Client: The target is a C_GCAxxG_C_C family protein from Clostridia, and the binder is an 85-residue minibinder.
Target sequence: MGKHEETQEKALNYFNSGYNCCESVVLAVCDQLGVDKELPLKIATPFGSGMSRNGSNCGALNAAFICMGMVKGRKTNEDSRDDSYLPADKVFGKFKEKYGTSCCYDITGINLRDPEEVAKKKDWMHNELCGPLVKQVTQWVMEEINKK
Starting binder sequence: SEEKARSRREIREIARLVEERAGGDERALARIAEVRRRALGLVEEGGAEFLISLNRLKRLGELIVPDPAEMARLKRMVEEIIERQ

A model of the two together, with the target as the first chain:
Amino acid sequence: MGKHEETQEKALNYFNSGYNCCESVVLAVCDQLGVDKELPLKIATPFGSGMSRNGSNCGALNAAFICMGMVKGRKTNEDSRDDSYLPADKVFGKFKEKYGTSCCYDITGINLRDPEEVAKKKDWMHNELCGPLVKQVTQWVMEEINKK
Amino acid sequence: SEEKARSRREIREIARLVEERAGGDERALARIAEVRRRALGLVEEGGAEFLISLNRLKRLGELIVPDPAEMARLKRMVEEIIERQ
Repeated sequence: MGKHEETQEKALNYFNSGYNCCESVVLAVCDQLGVDKELPLKIATPFGSGMSRNGSNCGALNAAFICMGMVKGRKTNEDSRDDSYLPADKVFGKFKEKYGTSCCYDITGINLRDPEEVAKKKDWMHNELCGPLVKQVTQWVMEEINKK
Repeated sequence: SEEKARSRREIREIARLVEERAGGDERALARIAEVRRRALGLVEEGGAEFLISLNRLKRLGELIVPDPAEMARLKRMVEEIIERQ
């Protein structure tokens, strides 16, 4: 099992243990990079659940942007934005091509602020939709991080 | 298979019902056609991409179909396909 596949499984394990989709990707990537997880985890939390249950941008995709920032983000405003924008945009592009949308509500069909709908559909959404997304995005992130 | 043929018929019917309510809006019709094509192409493979395509079709119905009873019927049709997966 290659490094990308191992990191994918770490992300899924985090997701299955109670972390949200954004946190799960960030934590797995941090583990793979050997970097401290405390601050990245805190930053990732509100970007999950379609950005705090708004059903907006997918939390796994948000995590990809956080991860690109951690690795390739600017140290000062004099550095190029493109060092992180270009690889982040490649992940964004792959996501849109594969799924047709970046919007959590479009992806899941579930209003995350409706407690009855969530209770009924949470396990299905987790296992059939968001888990696969977490794994796939993690793979794309690792591919971009490992490029020269 | 017969189950997959049924799903294809159901996807086409859902798309047709949404198209009838689009009122000649060419942008809406193009989006419905794109989502229908994607859903039909994924019937054999299934999986997350297929389920997402079905949710996208349902979302188009929510945006386009004004009658609540008709929208509830469309939602049920999509959910029945999902439940067979």

Consultant: Every structure and every binding outcome discussed here is computed, not measured, so each one is a prediction.

Client: The first trial makes the change p.Arg59Tyr in the binder's helix 3. The old Arg59 lies against the target's Tyr105 and forms a salt bridge with its Asp106. What does tyrosine do there?

Consultant: It is predicted to bind much worse, so the starting design remains the best design so far. The model can't place the new Tyr59 with any confidence. A likely reason is charge: tyrosine is neutral at this spot and can't replace arginine's salt bridge with the target's acidic Asp106.

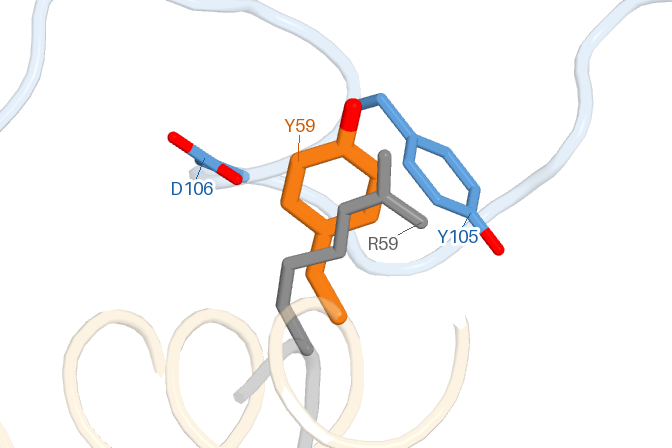
Close-up of p.Arg59Tyr, with the old side chain in gray, the new one in orange and the target's Tyr105 and Asp106 in blue. Each close-up shows one of several predicted models, with close polar atoms joined by dashes; some don't hold up in repeat predictions, and the text doesn't count them.

Client: The next trial is p.Arg38Asn, in the binder's helix 2. Arg38 hydrogen-bonds to the backbone of the target's Glu97 and Lys98, and its side chain also rests on the target's Tyr99. Does asparagine serve as well?

Consultant: Predicted affinity falls by a large margin, and Arg38 stays. No reliable position emerges for Asn38. Asparagine can still hydrogen-bond, but it is much shorter than arginine, so it probably can't reach the backbone and cover the tyrosine ring at the same time.

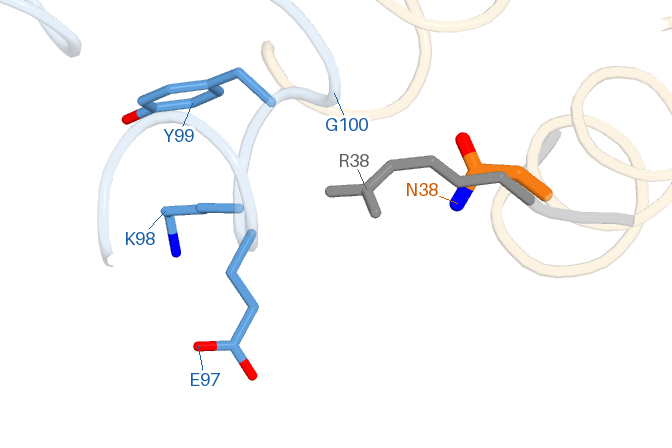
Close-up of p.Arg38Asn, with the target's Glu97, Lys98, Tyr99 and Gly100 drawn.

Client: Now p.Glu79Arg, in helix 4 of the binder. Glu79 forms a salt bridge with the target's Lys121, and this change reverses its charge.

Consultant: The change is computed to be strongly unfavorable, and the best design so far keeps Glu79. The model is unsure where Arg79 goes. The probable cause is simple: an attraction between opposite charges is replaced by two positive side chains facing each other.

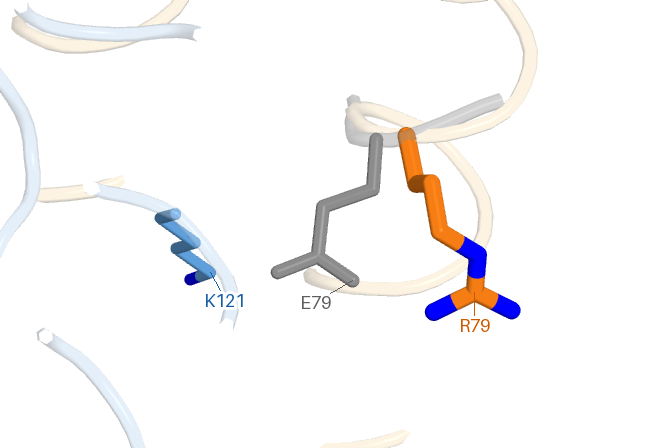
Close-up of p.Glu79Arg, with the target's Lys121 drawn.

Client: Next is p.Arg56Lys, in helix 3. Arg56 hydrogen-bonds to the backbone of the target's Gly100 and lies against Gly100 and Thr101, in a loop. Lysine keeps the positive charge. Is that enough?

Consultant: Not by the model, which makes this variant far less likely to bind. Arg56 is retained. Lys56 has no trustworthy placement, so the contacts don't fully explain the size of the drop. What can be inferred is that a positive charge alone doesn't satisfy this position.

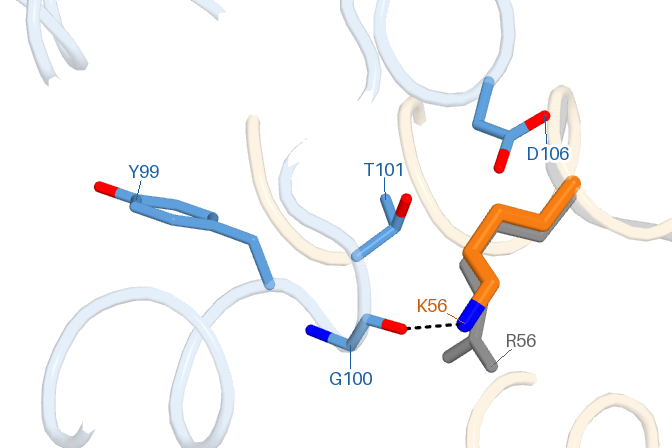
Close-up of p.Arg56Lys, with the target's Tyr99, Gly100, Thr101 and Asp106 drawn.

Client: The trial after that is p.Leu51Asn, also in helix 3. Leu51 sits against the target's Trp124 and Leu129, both on a helix. What happens when the side chain becomes polar?

Consultant: This is expected to hurt badly, so Leu51 remains in the best design so far. Asn51 can't be positioned with confidence. Asparagine is close to leucine in size but polar, and it probably gives up the water-excluding contact that leucine makes with these two nonpolar residues.

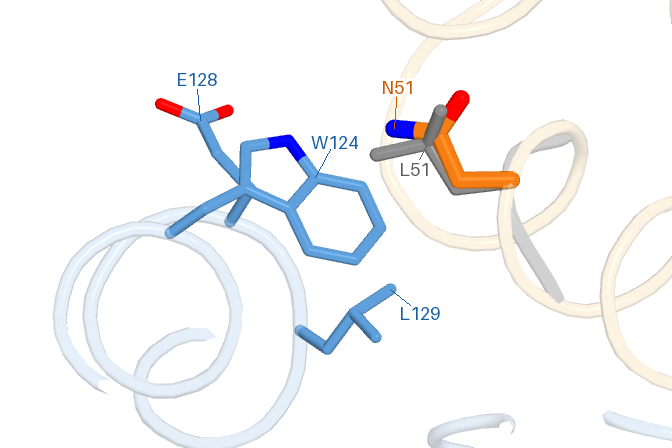
Close-up of p.Leu51Asn, with the target's Trp124, Glu128 and Leu129 drawn.

Client: One position along comes p.Ile52Trp. The binder's Ile52 touches the target's Tyr99 and Ile107. Does a big aromatic ring gain more surface?

Consultant: Predicted affinity falls steeply instead, and isoleucine keeps its place. The model offers no dependable pose for Trp52. Tryptophan is nonpolar enough for these neighbors, so size is the likelier problem: the space that holds isoleucine may be too small for it.

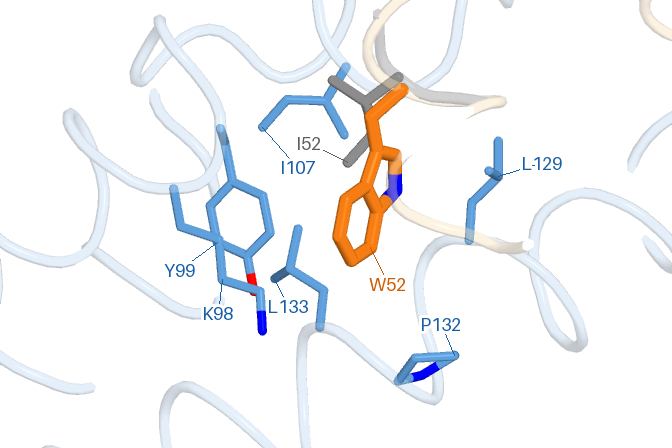
Close-up of p.Ile52Trp, with the target's Lys98, Tyr99, Ile107, Leu129, Pro132 and Leu133 drawn.

Client: The same position is tried with a smaller ring, p.Ile52Tyr. The starting contacts are the same, with the target's Tyr99 and Ile107.

Consultant: Again the model predicts much worse binding, and Ile52 is kept. Tyr52 is no easier to place than the tryptophan. Two aromatic side chains now fail in the computation at this position, which fits the idea that it has little room for a ring.

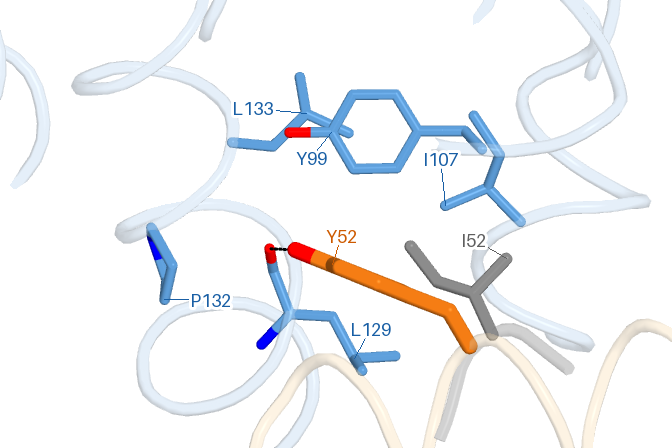
Close-up of p.Ile52Tyr, with the target's Tyr99, Ile107, Leu129, Pro132 and Leu133 drawn.

Client: Next is p.Asn55Thr, in helix 3. Asn55 hydrogen-bonds to the backbone of the target's Ile107 and Thr108 and lies against Thr108 and Gly109. Threonine can hydrogen-bond too.

Consultant: Even so, it is less likely to bind, by the model. The loss is plain, though not among the largest, and Asn55 stays. The pose of Thr55 is uncertain. Threonine has a hydroxyl but lacks asparagine's amide group, so it is probably a poorer partner for two backbone positions at once.

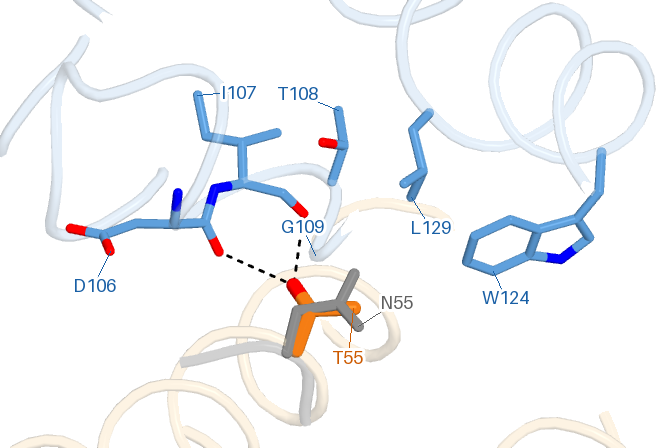
Close-up of p.Asn55Thr, with the target's Asp106, Ile107, Thr108, Gly109, Trp124 and Leu129 drawn.

Client: Back in helix 4, p.Glu79Ala removes the charge rather than reversing it. The old Glu79 has its salt bridge with the target's Lys121.

Consultant: The change is computed to be unfavorable, by a smaller step than the arginine at this position, and the best design so far is unchanged. Ala79 has no lasting contact with the target. Losing the attraction to Lys121 likely costs something, while adding a repulsion costs more.

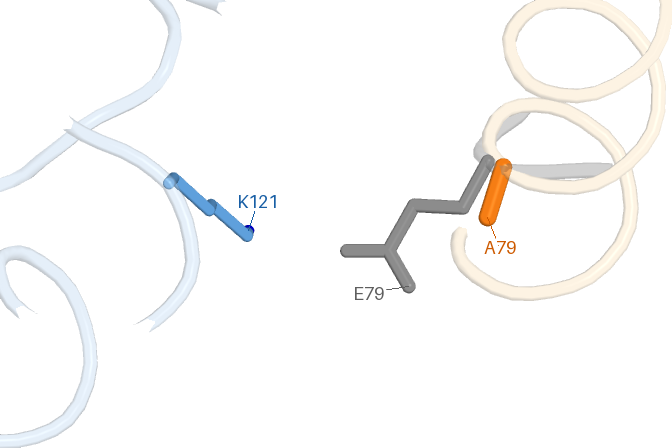
Close-up of p.Glu79Ala, with the target's Lys121 drawn.

Client: Asn55 comes up again, this time as p.Asn55Ser. The asparagine still bonds to the backbone of the target's Ile107 and Thr108 and touches Thr108 and Gly109. Serine is smaller yet.

Consultant: It is predicted to bind far worse, a bigger drop than threonine gives, so asparagine is retained. Ser55 has no clear placement. Like threonine, serine lacks the amide, and it is also smaller, so it probably leaves both the hydrogen bonds and the surface contact poorly served.

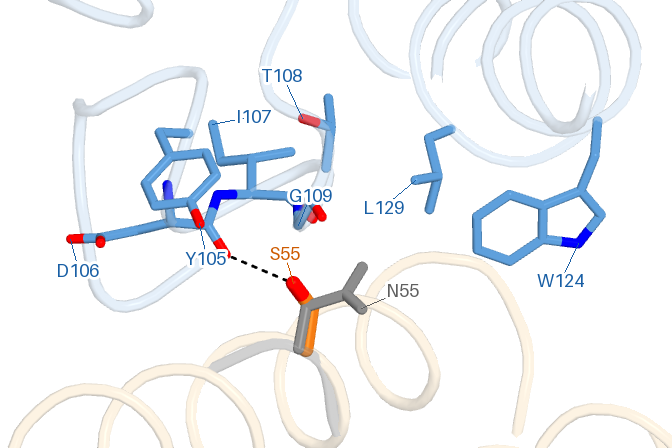
Close-up of p.Asn55Ser, with the target's Tyr105, Asp106, Ile107, Thr108, Gly109, Trp124 and Leu129 drawn.

Client: The next trial is p.Lys58Ile, in helix 3. Lys58 hydrogen-bonds to the backbone of the target's Gly109, but it also sits near the target's Lys121, which carries the same charge. Does an uncharged side chain relieve that?

Consultant: Any relief doesn't pay off in the prediction: affinity falls plainly, and Lys58 remains. The model isn't confident about Ile58. Isoleucine's side chain can't hydrogen-bond, so the lost link to Gly109 probably matters more than the nearby like charge.

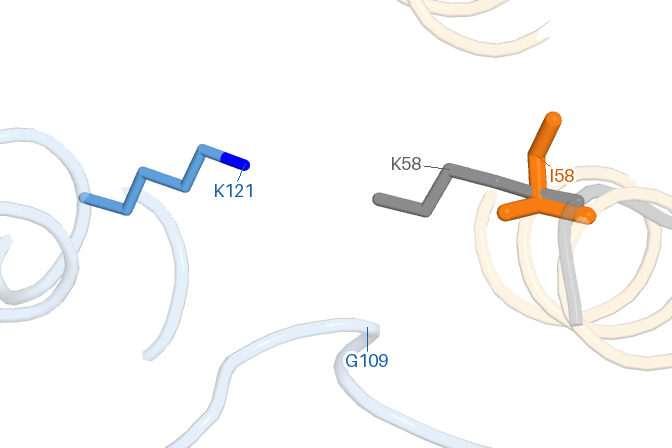
Close-up of p.Lys58Ile, with the target's Gly109 and Lys121 drawn.

Client: Position 56 returns with p.Arg56Met. Arg56 hydrogen-bonds to the backbone of the target's Gly100 and covers Gly100 and Thr101. Methionine has no charge and can't replace that hydrogen bond.

Consultant: Yet the change is computed to be favorable, by a plain margin, and p.Arg56Met is carried forward. Met56 lies against the target's Gly100, Thr101 and Asp106. Elsewhere, the binder's Arg31 now hydrogen-bonds to the backbone of Gly100. Perhaps a long nonpolar side chain covers this loop well while Arg31 supplies the polar contact.

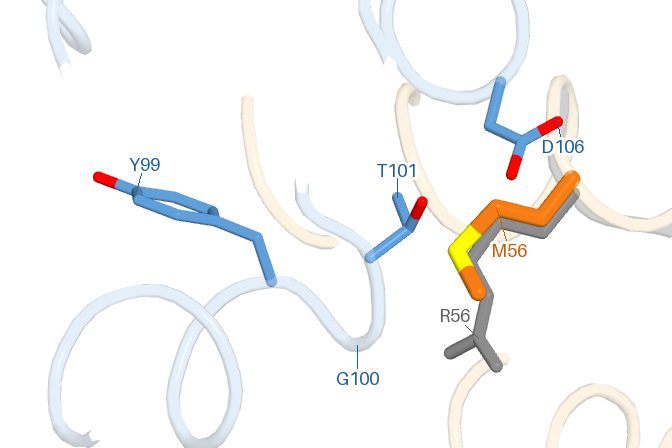
Close-up of p.Arg56Met, with the target's Tyr99, Gly100, Thr101 and Asp106 drawn.

Client: With Met56 in place, the next trial is p.Arg12Glu, in helix 1. Arg12 has no steady contact with the target. Does reversing its charge matter?

Consultant: Predicted binding is essentially unchanged, so the change isn't adopted. Glu12 makes no steady contact with the target either. That fits a position away from the interface, where even a charge reversal has little to act on.

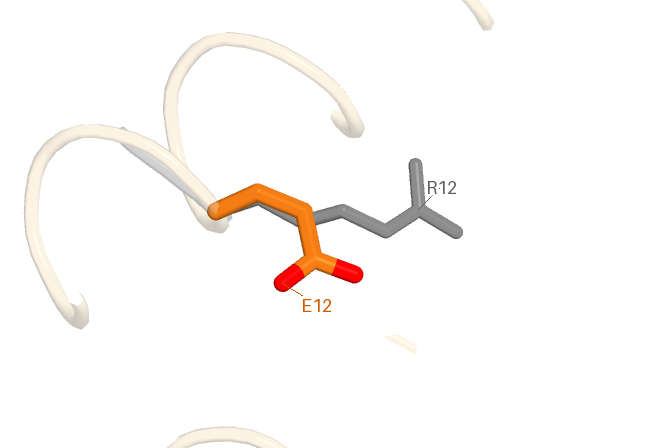
Close-up of p.Arg12Glu, with no target residue near enough to be drawn.

Client: Then p.Ile64Val, at a helix 3 position that also lacks steady target contact. It trims a nonpolar side chain slightly.

Consultant: The model sees no real difference here, and Ile64 stays in the best design so far. Val64 doesn't touch the target steadily. The two side chains are alike in character and close in size, so a neutral result is unsurprising.

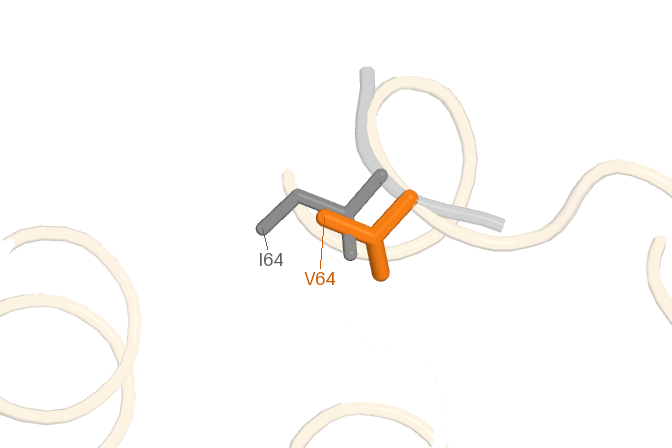
Close-up of p.Ile64Val, with no target residue near enough to be drawn.

Client: Asn55 is changed once more, to p.Asn55Gln. The asparagine hydrogen-bonds to the backbone of the target's Ile107 and Thr108 and rests on Thr108 and Gly109. Glutamine keeps the amide but is longer.

Consultant: This one is expected to hurt, plainly rather than drastically, and Asn55 is kept. Gln55 touches Ile107 and Thr108 but hydrogen-bonds only to the backbone of Thr108. Other contacts disappear too: Met56 with Asp106, Lys58 with the backbone of Gly109, and Glu79 with Lys121. The extra length probably fits this spot poorly.

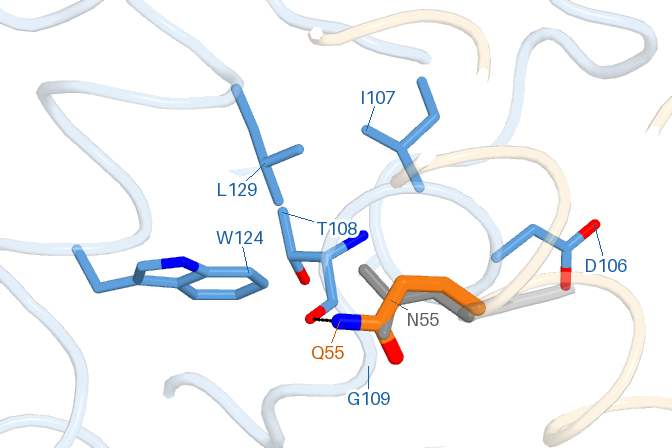
Close-up of p.Asn55Gln, with the target's Asp106, Ile107, Thr108, Gly109, Trp124 and Leu129 drawn.

Client: Next, p.Ala48Val, in helix 3. The binder's Ala48 lies against the target's Pro132. Valine is somewhat larger and still nonpolar.

Consultant: Predicted affinity rises plainly, and p.Ala48Val joins p.Arg56Met in the best design so far. Val48 touches the same residue, Pro132. The likely gain is a little more nonpolar surface against the proline.

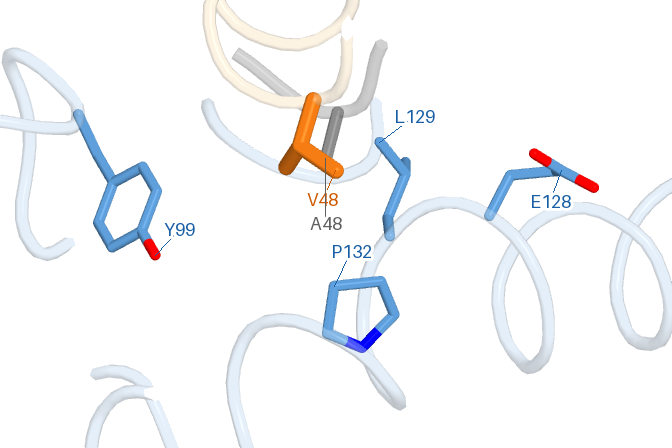
Close-up of p.Ala48Val, with the target's Tyr99, Glu128, Leu129 and Pro132 drawn.

Client: The next trial is p.Leu74Gly, in helix 4. Leu74 has no steady contact with the target, and glycine removes the side chain altogether.

Consultant: The variant is predicted to bind better, again by a plain margin, and the change is kept. Gly74 makes no steady target contact itself. The binder's Arg38 regains its contact with the target's Tyr99, which the starting design also has. How a change at position 74 brings that about isn't clear from the contacts, and glycine often loosens helices, so this gain deserves caution.

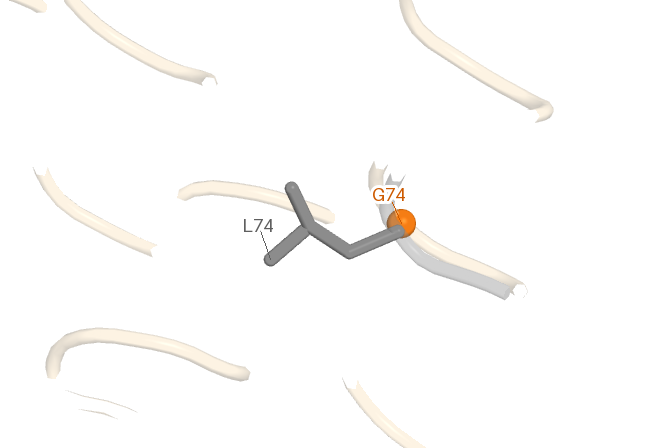
Close-up of p.Leu74Gly, with no target residue near enough to be drawn.

Client: Which design is best overall, then?

Consultant: It is the last one, which carries p.Ala48Val/p.Arg56Met/p.Leu74Gly. By the model, it is far more likely to bind than the starting design.
Final binder sequence: SEEKARSRREIREIARLVEERAGGDERALARIAEVRRRALGLVEEGGVEFLISLNMLKRLGELIVPDPAEMARGKRMVEEIIERQ

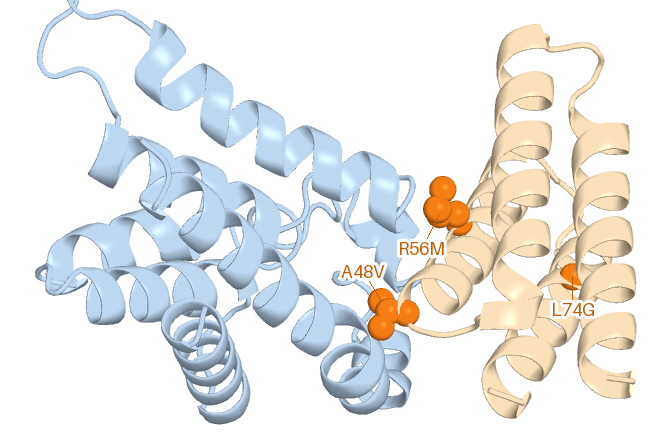
The whole final complex, with the target in pale blue, the binder in pale orange and the side chains that differ from the start as orange spheres.

Client: What does this target want from a binder?

Consultant: The predictions favor a helix 3 that combines nonpolar contacts with precise polar ones. Position 51 needs a nonpolar side chain such as leucine, against the target's Leu129. Position 52 favors isoleucine, and both aromatic rings tried there are computed to be strongly unfavorable. At position 48, valine is predicted to do better than alanine against Pro132.

Position 55 is the most exacting. Asparagine outperforms threonine, serine and glutamine in the predictions, so both the amide and its reach seem to matter for the backbone of Ile107 and Thr108. Lysine suits position 58, where it bonds to the backbone of Gly109.

Client: And the charged positions?

Consultant: Arginine is favored at 38, for the backbone of Glu97 and Lys98 and the face of Tyr99. It is also favored over tyrosine at 59, beside Tyr105 and Asp106, although the final model no longer shows the salt bridge to Asp106. Position 79 wants a negative charge facing Lys121: neutral is worse, and positive is worse still.

At position 56, methionine is predicted to beat arginine, and lysine does badly, so positive charge isn't the key there. Arg31's bond to Gly100 appears along with that methionine, so their contributions can't be separated.

Client: What should a designer avoid?

Consultant: The predictions argue against rings at 52, a polar side chain at 51, positive charge opposite Lys121 at 79, and any of the tried replacements for Asn55. Changes away from the interface, as at 12 and 64, may do nothing. Position 74 is an exception, with a predicted benefit whose cause remains open.